# Designing a Minibinder for a C40 Family Peptidase

The target is a C40 family peptidase from Priestia megaterium, possibly a single domain of it.

Target sequence: MDGIVGPATLNALNNASTSTTGSSTVNSSTQETASDIVAYSKKFIGVPYVLGGTSPSGFDCSGFIYYVFKNGGGVTVPRTVATLYQSGKSTSTPNVGDIVFFDITGGPSHAGIYIGNGQFIHAGSSTGVTIASLSNSYWALRYLGSKSVL

Starting binder: QTALERLREKFKKLKKIYKKDSKAFRKLLRSFYNDAKEVLKNGDDDDLLEGFFDFIVAMFEDLIDAEDLDGDDKKLMRRYVEQLKKIFKRKR

A model of the two together, with the target as the first chain:
Amino acid sequence: MDGIVGPATLNALNNASTSTTGSSTVNSSTQETASDIVAYSKKFIGVPYVLGGTSPSGFDCSGFIYYVFKNGGGVTVPRTVATLYQSGKSTSTPNVGDIVFFDITGGPSHAGIYIGNGQFIHAGSSTGVTIASLSNSYWALRYLGSKSVL
Amino acid sequence: QTALERLREKFKKLKKIYKKDSKAFRKLLRSFYNDAKEVLKNGDDDDLLEGFFDFIVAMFEDLIDAEDLDGDDKKLMRRYVEQLKKIFKRKR
Repeated sequence: MDGIVGPATLNALNNASTSTTGSSTVNSSTQETASDIVAYSKKFIGVPYVLGGTSPSGFDCSGFIYYVFKNGGGVTVPRTVATLYQSGKSTSTPNVGDIVFFDITGGPSHAGIYIGNGQFIHAGSSTGVTIASLSNSYWALRYLGSKSVL
Repeated sequence: QTALERLREKFKKLKKIYKKDSKAFRKLLRSFYNDAKEVLKNGDDDDLLEGFFDFIVAMFEDLIDAEDLDGDDKKLMRRYVEQLKKIFKRKR
């Protein structure tokens, strides 16, 4: 019954969809898109934060998400943190490829892409594109939840 | 903090006036930048300073992404953020 994720031949299924299944969480093409987005996003680790940036020469936080979803997943998402937050569908725990949201200024004001294992990738204002942990105390205190835009 | 309150008030005004008067917008934006710069230069607590930097940059990001600004205004805002980053990095 928990065949939601098939470990075996998992790469082909990455995705347990397989099992067409009763309590399925995601279908296989959504998982493949999320996996492609995450793999693509990691190519930009170290790219500096640039206000208003939407290209590999520099990103702001939502510009990074916009670029990566479009060019790594073929999916156009809203450009700003606020519109991403409004348009996404809440998930009770983050799935790979979900957007994780944070409150820095008194509302959804920062975001990243969940990559599994309690980690997310984002264009941080002081770090540029980097991987961070949801269990880090700074991010945990500001965490607003996760949403799917796929 | 009084400085944070001034920054929030100027931020709210910036969001209201950009469509009405681009000259007033740029003037207020410079005032906002100068307040942010003063806080970063004079701050002594490293943990507080990092949180304040993230706060300032998040406000700039909200303003540039939520506003339909022309390219010169976007370049100006980007230049301000880069200068604030240099000031912040020198304190660390």

Every structure and binding outcome here is a computed prediction, and nothing has been measured.

## 1. Asp54→Trp

Problem: Does Asp54→Trp send predicted binding up, send it down, or leave it flat?

Solution: Down, sharply. In binder helix 3, Asp54 hydrogen-bonds to target Ser125 and Tyr138. The mutant cannot be placed reliably on the target. A bulky indole probably suits this polar spot poorly.

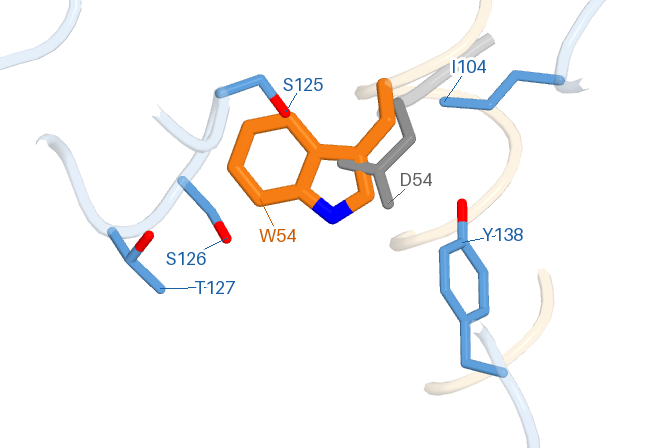
Asp54→Trp laid onto the parent's pose near target Ser125, Ser126 and Tyr138, with the old side chain gray, the new one orange and target residues blue. Only one of the repeated predictions is pictured each time, with dashes for its possible hydrogen bonds; the text goes by what most predictions agree on, which may be fewer bonds.

## 2. Arg78→Asp

Problem: Is Arg78→Asp predicted to out-bind the parent sequence?

Solution: No, it falls far short. From binder helix 4, Arg78 lies against target Val50 and hydrogen-bonds to the backbone of target Leu51. No dependable pose emerges with aspartate, which likely lacks both the reach and the hydrogen-bond donor for this loop.

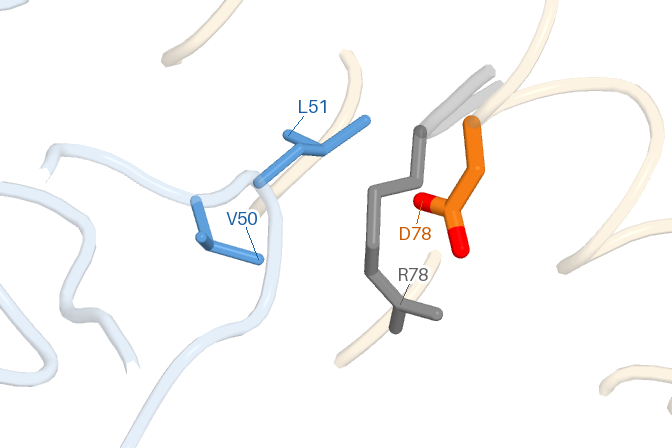
Arg78→Asp beside target Val50 and Leu51.

## 3. Glu82→Arg

Problem: What is the impact of Glu82→Arg on modelled binding strength?

Solution: It decreases. Glu82, in binder helix 4, only grazes target Tyr49 and Val50, and arginine finds no lasting partner. Binder Arg78 also loses target Val50, and binder Lys85 its hydrogen bond to the target's Tyr49 backbone. Another positive charge between these basic neighbors may unsettle them.

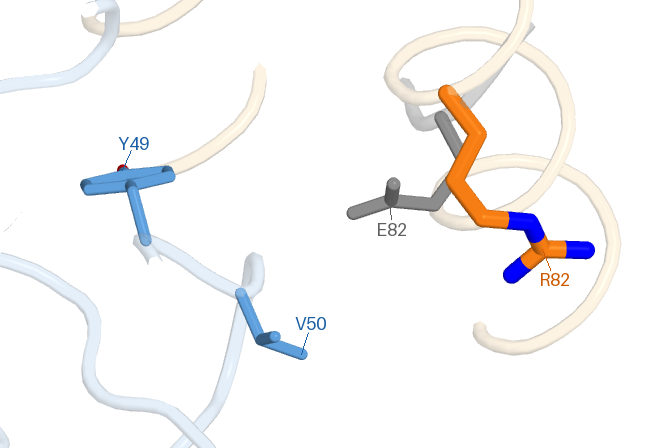
Glu82→Arg near target Tyr49 and Val50.

## 4. Ala58→Gly and Glu61→Tyr

Problem: Are Ala58→Gly and Glu61→Tyr together harmful or helpful to the predicted complex?

Solution: Very harmful. In binder helix 3, Ala58 touches target Ile104, while Glu61 hydrogen-bonds to target Tyr49 and the Cys61 backbone, close to the like-charged target Asp60. The mutant's placement is uncertain. Glycine may loosen the helix and tyrosine may crowd the site, but their effects cannot be separated.

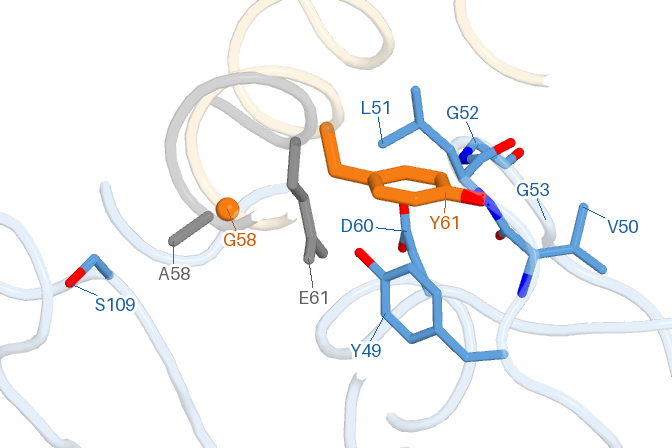
Ala58→Gly and Glu61→Tyr laid onto the parent's pose near target Tyr49, Leu51 and Asp60.

## 5. Arg8→Leu and Lys85→Arg

Problem: Is pairing Arg8→Leu with Lys85→Arg a predicted gain, loss, or wash?

Solution: A loss. In binder helix 1, leucine gives up Arg8's hydrogen bond to the target's Thr105 backbone. In helix 4, Arg85 keeps lysine's bond to the target's Tyr49 backbone and also reaches target Ser125, but binder Val81 leaves target Leu51. Either replacement could be responsible.

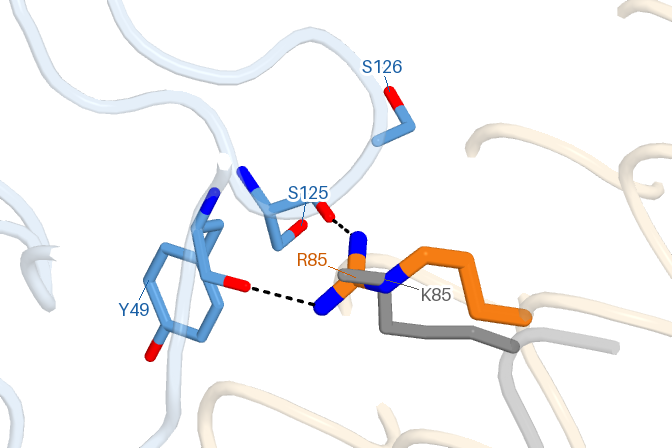
Lys85→Arg beside target Tyr49, Ser125 and Ser126.

## 6. Phe53→His

Problem: Is Phe53→His a good idea or a bad idea for predicted binding?

Solution: A bad idea; it drops steeply. Phe53, in binder helix 3, rests against target Ser125 and Ser126. With histidine, no trustworthy binding pose appears. Although serines are polar, this loop seems better served by the larger, nonpolar ring.

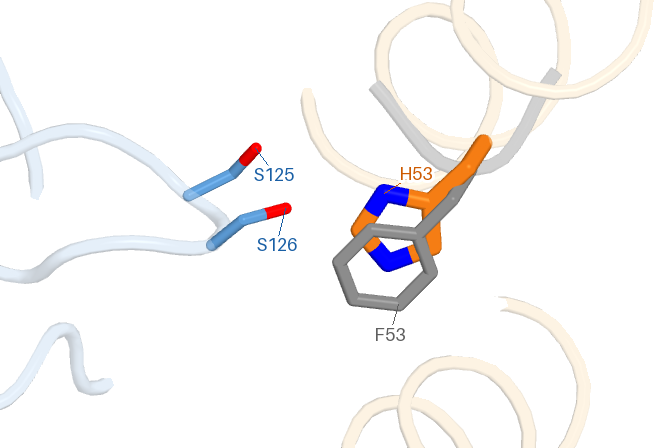
Phe53→His beside target Ser125 and Ser126.

## 7. Arg78→Pro

Problem: Up, down, or flat: how does Arg78→Pro affect computed binding?

Solution: Far down. The binder's Arg78 contacts with target Val50 and Leu51 give way to an uncertain pose. Like aspartate, proline presumably cannot reach across and donate a hydrogen bond, and it may also distort helix 4.

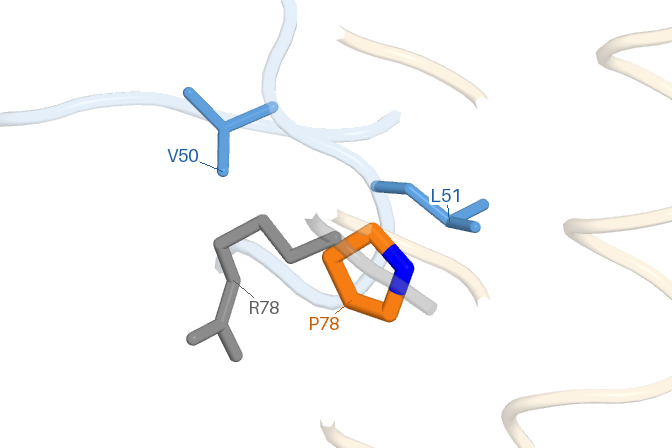
Arg78→Pro beside target Val50 and Leu51.

## 8. Gly43→Ala

Problem: Can the Gly43→Ala mutant out-bind the parent sequence in the prediction?

Solution: Yes, it can. Neither residue at this binder loop position holds a contact with the target. Elsewhere, binder Asp54 trades its hydrogen bond to target Tyr138 for one to Ser126, binder Met59 meets target Thr105, and binder Arg78 shifts its packing from target Val50 to Leu51. Alanine may stiffen the loop, though the contacts do not establish a cause. This mutant becomes the parent sequence.

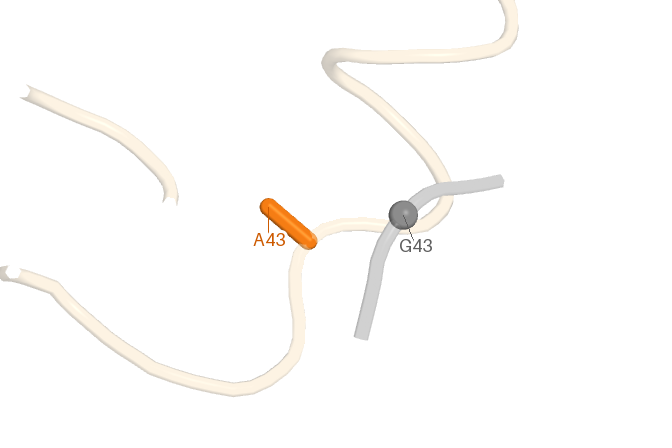
Gly43→Ala, with no target residue close enough to draw.

## 9. Glu61→Gln

Problem: What does Glu61→Gln do to predicted binding strength?

Solution: It is essentially unaffected. Glutamine removes the binder's negative charge beside target Asp60 and hydrogen-bonds to target Tyr49, Asp60 and Ser62. However, it loses glutamate's contacts with target Leu51 and Cys61, and these changes may cancel. The parent sequence keeps Glu61.

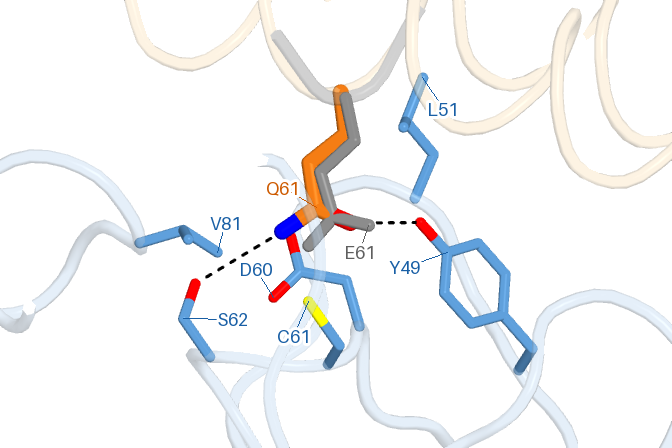
Glu61→Gln among target Tyr49, Asp60, Cys61 and Ser62.

## 10. Val81→Ile

Problem: Is Val81→Ile expected to harm or help the complex?

Solution: To harm it greatly. Val81, in binder helix 4, sits against target Leu51, which the larger isoleucine only brushes. Binder Glu50 and Asp54 lose their hydrogen bonds to target Ser126, despite new bonds to target Thr105 and Tyr138. The extra carbon may shift how the binder sits.

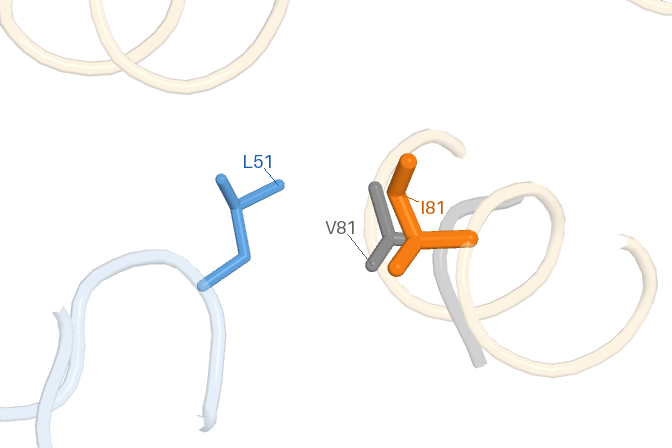
Val81→Ile beside target Leu51.

## 11. Glu61→Lys

Problem: For predicted binding, is Glu61→Lys a gain, a loss, or a wash?

Solution: A gain. Lysine turns the repulsion with target Asp60 into a salt bridge and hydrogen-bonds to target Ser62, though it drops glutamate's bonds to target Tyr49 and Cys61 and approaches positive target Arg79. At target Thr105, a hydrogen bond from binder Asp62 replaces binder Met59's contact. Since neutral glutamine only ties, the opposite charge probably matters. Lys61 joins the parent sequence.

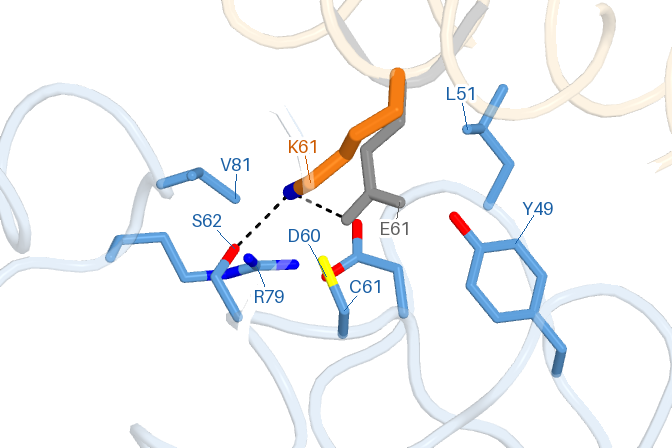
Glu61→Lys among target Asp60, Ser62 and Arg79.

## 12. Phe60→Trp

Problem: Good idea or bad idea: what does Phe60→Trp mean for modelled affinity?

Solution: A bad idea; it falls markedly. Either ring at this binder helix 3 position meets target Leu51. With tryptophan, however, binder Asp54 switches from target Ser126 to Tyr138, binder Glu50 stops packing against Ser126, and binder Phe55 leaves target Ile104. The wider ring may displace the helix.

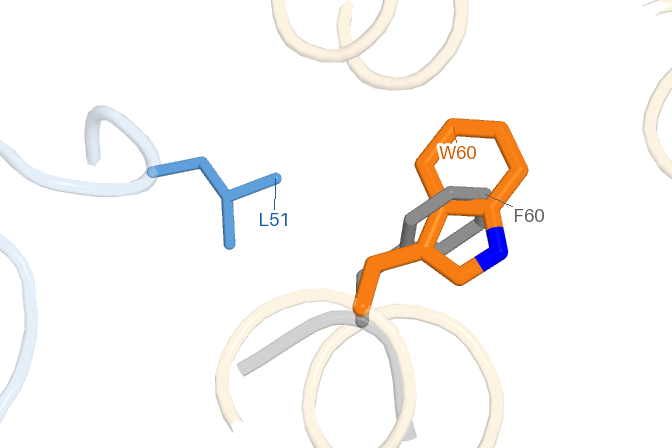
Phe60→Trp beside target Leu51.

## 13. Asp54→Glu and Lys61→Val

Problem: With Asp54→Glu and Lys61→Val combined, is predicted binding up, down, or flat?

Solution: Down by a wide margin. Binder Glu54 keeps the hydrogen bonds to target Ser125 and Ser126 and adds contact with Tyr138. Binder Val61 touches target Leu51 but forfeits the Asp60 salt bridge and Ser62 hydrogen bond, while binder Arg78 stops packing against Leu51. Losing lysine is a plausible cause, but neither replacement is tested alone.

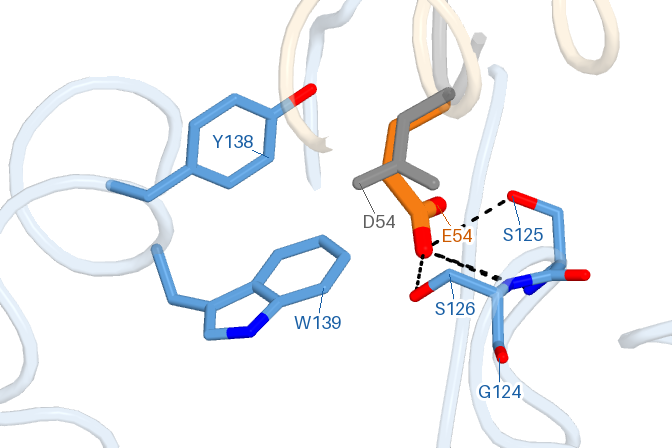
Asp54→Glu near target Ser125, Ser126 and Tyr138.

## 14. Val81→Gln

Problem: Is Val81→Gln computed to out-bind the parent sequence?

Solution: No, it falls short. Glutamine still touches target Leu51, but binder Asp54 loses its hydrogen bond to target Ser126, as with isoleucine. Both replacements are larger than valine, suggesting that a compact side chain fits best here.

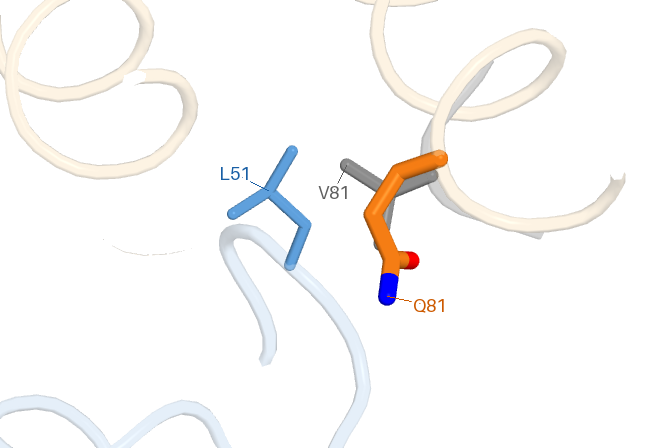
Val81→Gln beside target Leu51.

## 15. Gly51→Asn and Phe55→Asp

Problem: How do Gly51→Asn and Phe55→Asp together affect predicted binding strength?

Solution: It increases. In binder helix 3, Asn51 reaches target Tyr138, where glycine had no steady contact. Asp55 gives up phenylalanine's contact with target Thr105, stays against Ile104 and hydrogen-bonds to Tyr138. Binder Asp54 also settles against Tyr138, losing its bond to target Ser125. Surrounding the tyrosine with polar groups probably helps, although neither replacement can be credited alone. Both enter the parent sequence.

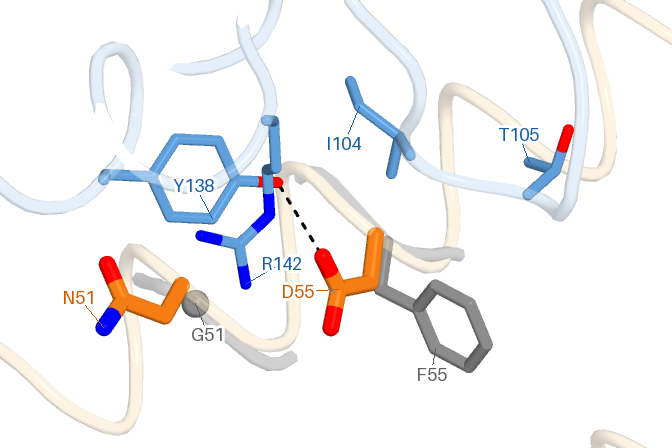
Gly51→Asn and Phe55→Asp near target Ile104, Thr105, Tyr138 and Arg142.

## 16. Lys61→Arg

Problem: Is Lys61→Arg harmful or helpful to the modelled complex?

Solution: Harmful. Arginine keeps the salt bridge with target Asp60 and remains near target Arg79, but loses the hydrogen bond to target Ser62. Binder Glu50 also loses its bond to target Ser126, while binder Asp54 regains target Ser125. Charge alone seems insufficient; lysine's compact tip may serve Asp60 and Ser62 together more easily.

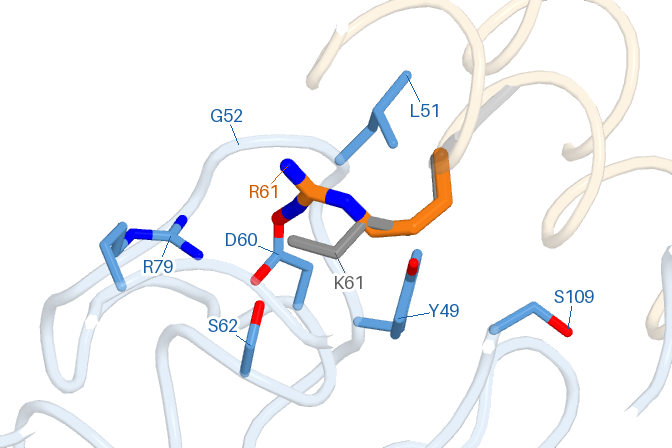
Lys61→Arg among target Asp60, Ser62 and Arg79.

## 17. Asp46→Gly

Problem: Is Asp46→Gly a gain, a loss, or a wash in the prediction?

Solution: A wash. Neither residue at this position early in binder helix 3 engages the target steadily, which probably explains the tolerance. The parent sequence keeps Asp46.

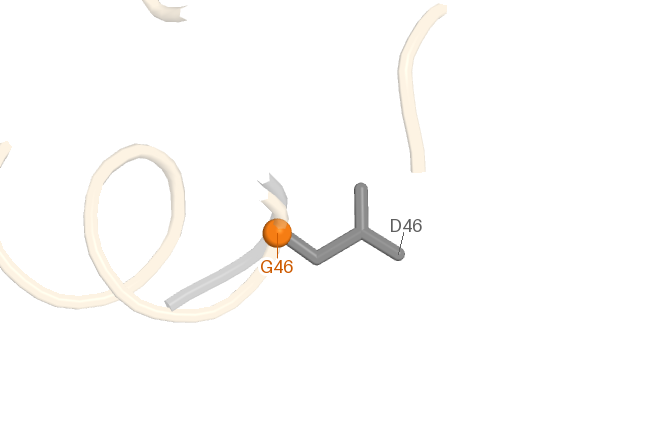
Asp46→Gly, with no target residue near enough to show.

## 18. Phe60→Lys

Problem: Is Phe60→Lys a good or bad idea for expected binding?

Solution: A bad one; it drops heavily. Binder Phe60 leans against target Leu51, and with lysine the binder finds no convincing placement. A charged chain likely suits this hydrophobic contact poorly. Since tryptophan also fares badly, size appears to matter too.

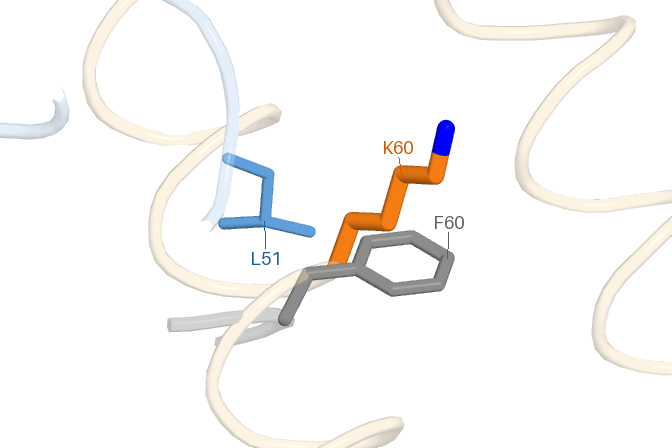
Phe60→Lys beside target Leu51.

## What the target wants

The best design carries Gly43→Ala, Gly51→Asn, Phe55→Asp and Glu61→Lys. It is predicted to bind far better than the start, with a confidently modelled interface.

Final binder: QTALERLREKFKKLKKIYKKDSKAFRKLLRSFYNDAKEVLKNADDDDLLENFFDDIVAMFKDLIDAEDLDGDDKKLMRRYVEQLKKIFKRKR

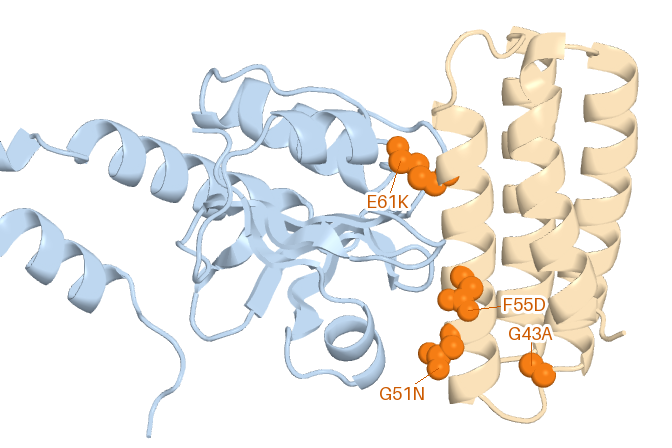
The whole final complex, with the target pale blue, the binder pale orange and side chains that differ from the start as orange spheres.

The predictions favor an interface carried by binder helices 3 and 4. Target Leu51 prefers closely fitted nonpolar partners, binder Phe60 and Val81 alongside Ile64, with the long binder Arg78 beside them. Target Asp60 and Ser62 are best met by lysine at binder position 61.

At target Ser125 and Ser126, the predictions favor binder Phe53 for packing, with Glu50 and Asp54 hydrogen-bonding to Ser126. Target Tyr138 suits the small polar pair of binder Asn51 and Asp55. Away from the interface, alanine is preferred to glycine at binder position 43.

On the binder, the predictions argue against tryptophan at 54 or 60, lysine at 60, histidine at 53, larger side chains at 81, aspartate or proline at 78, and arginine at 61 or 82.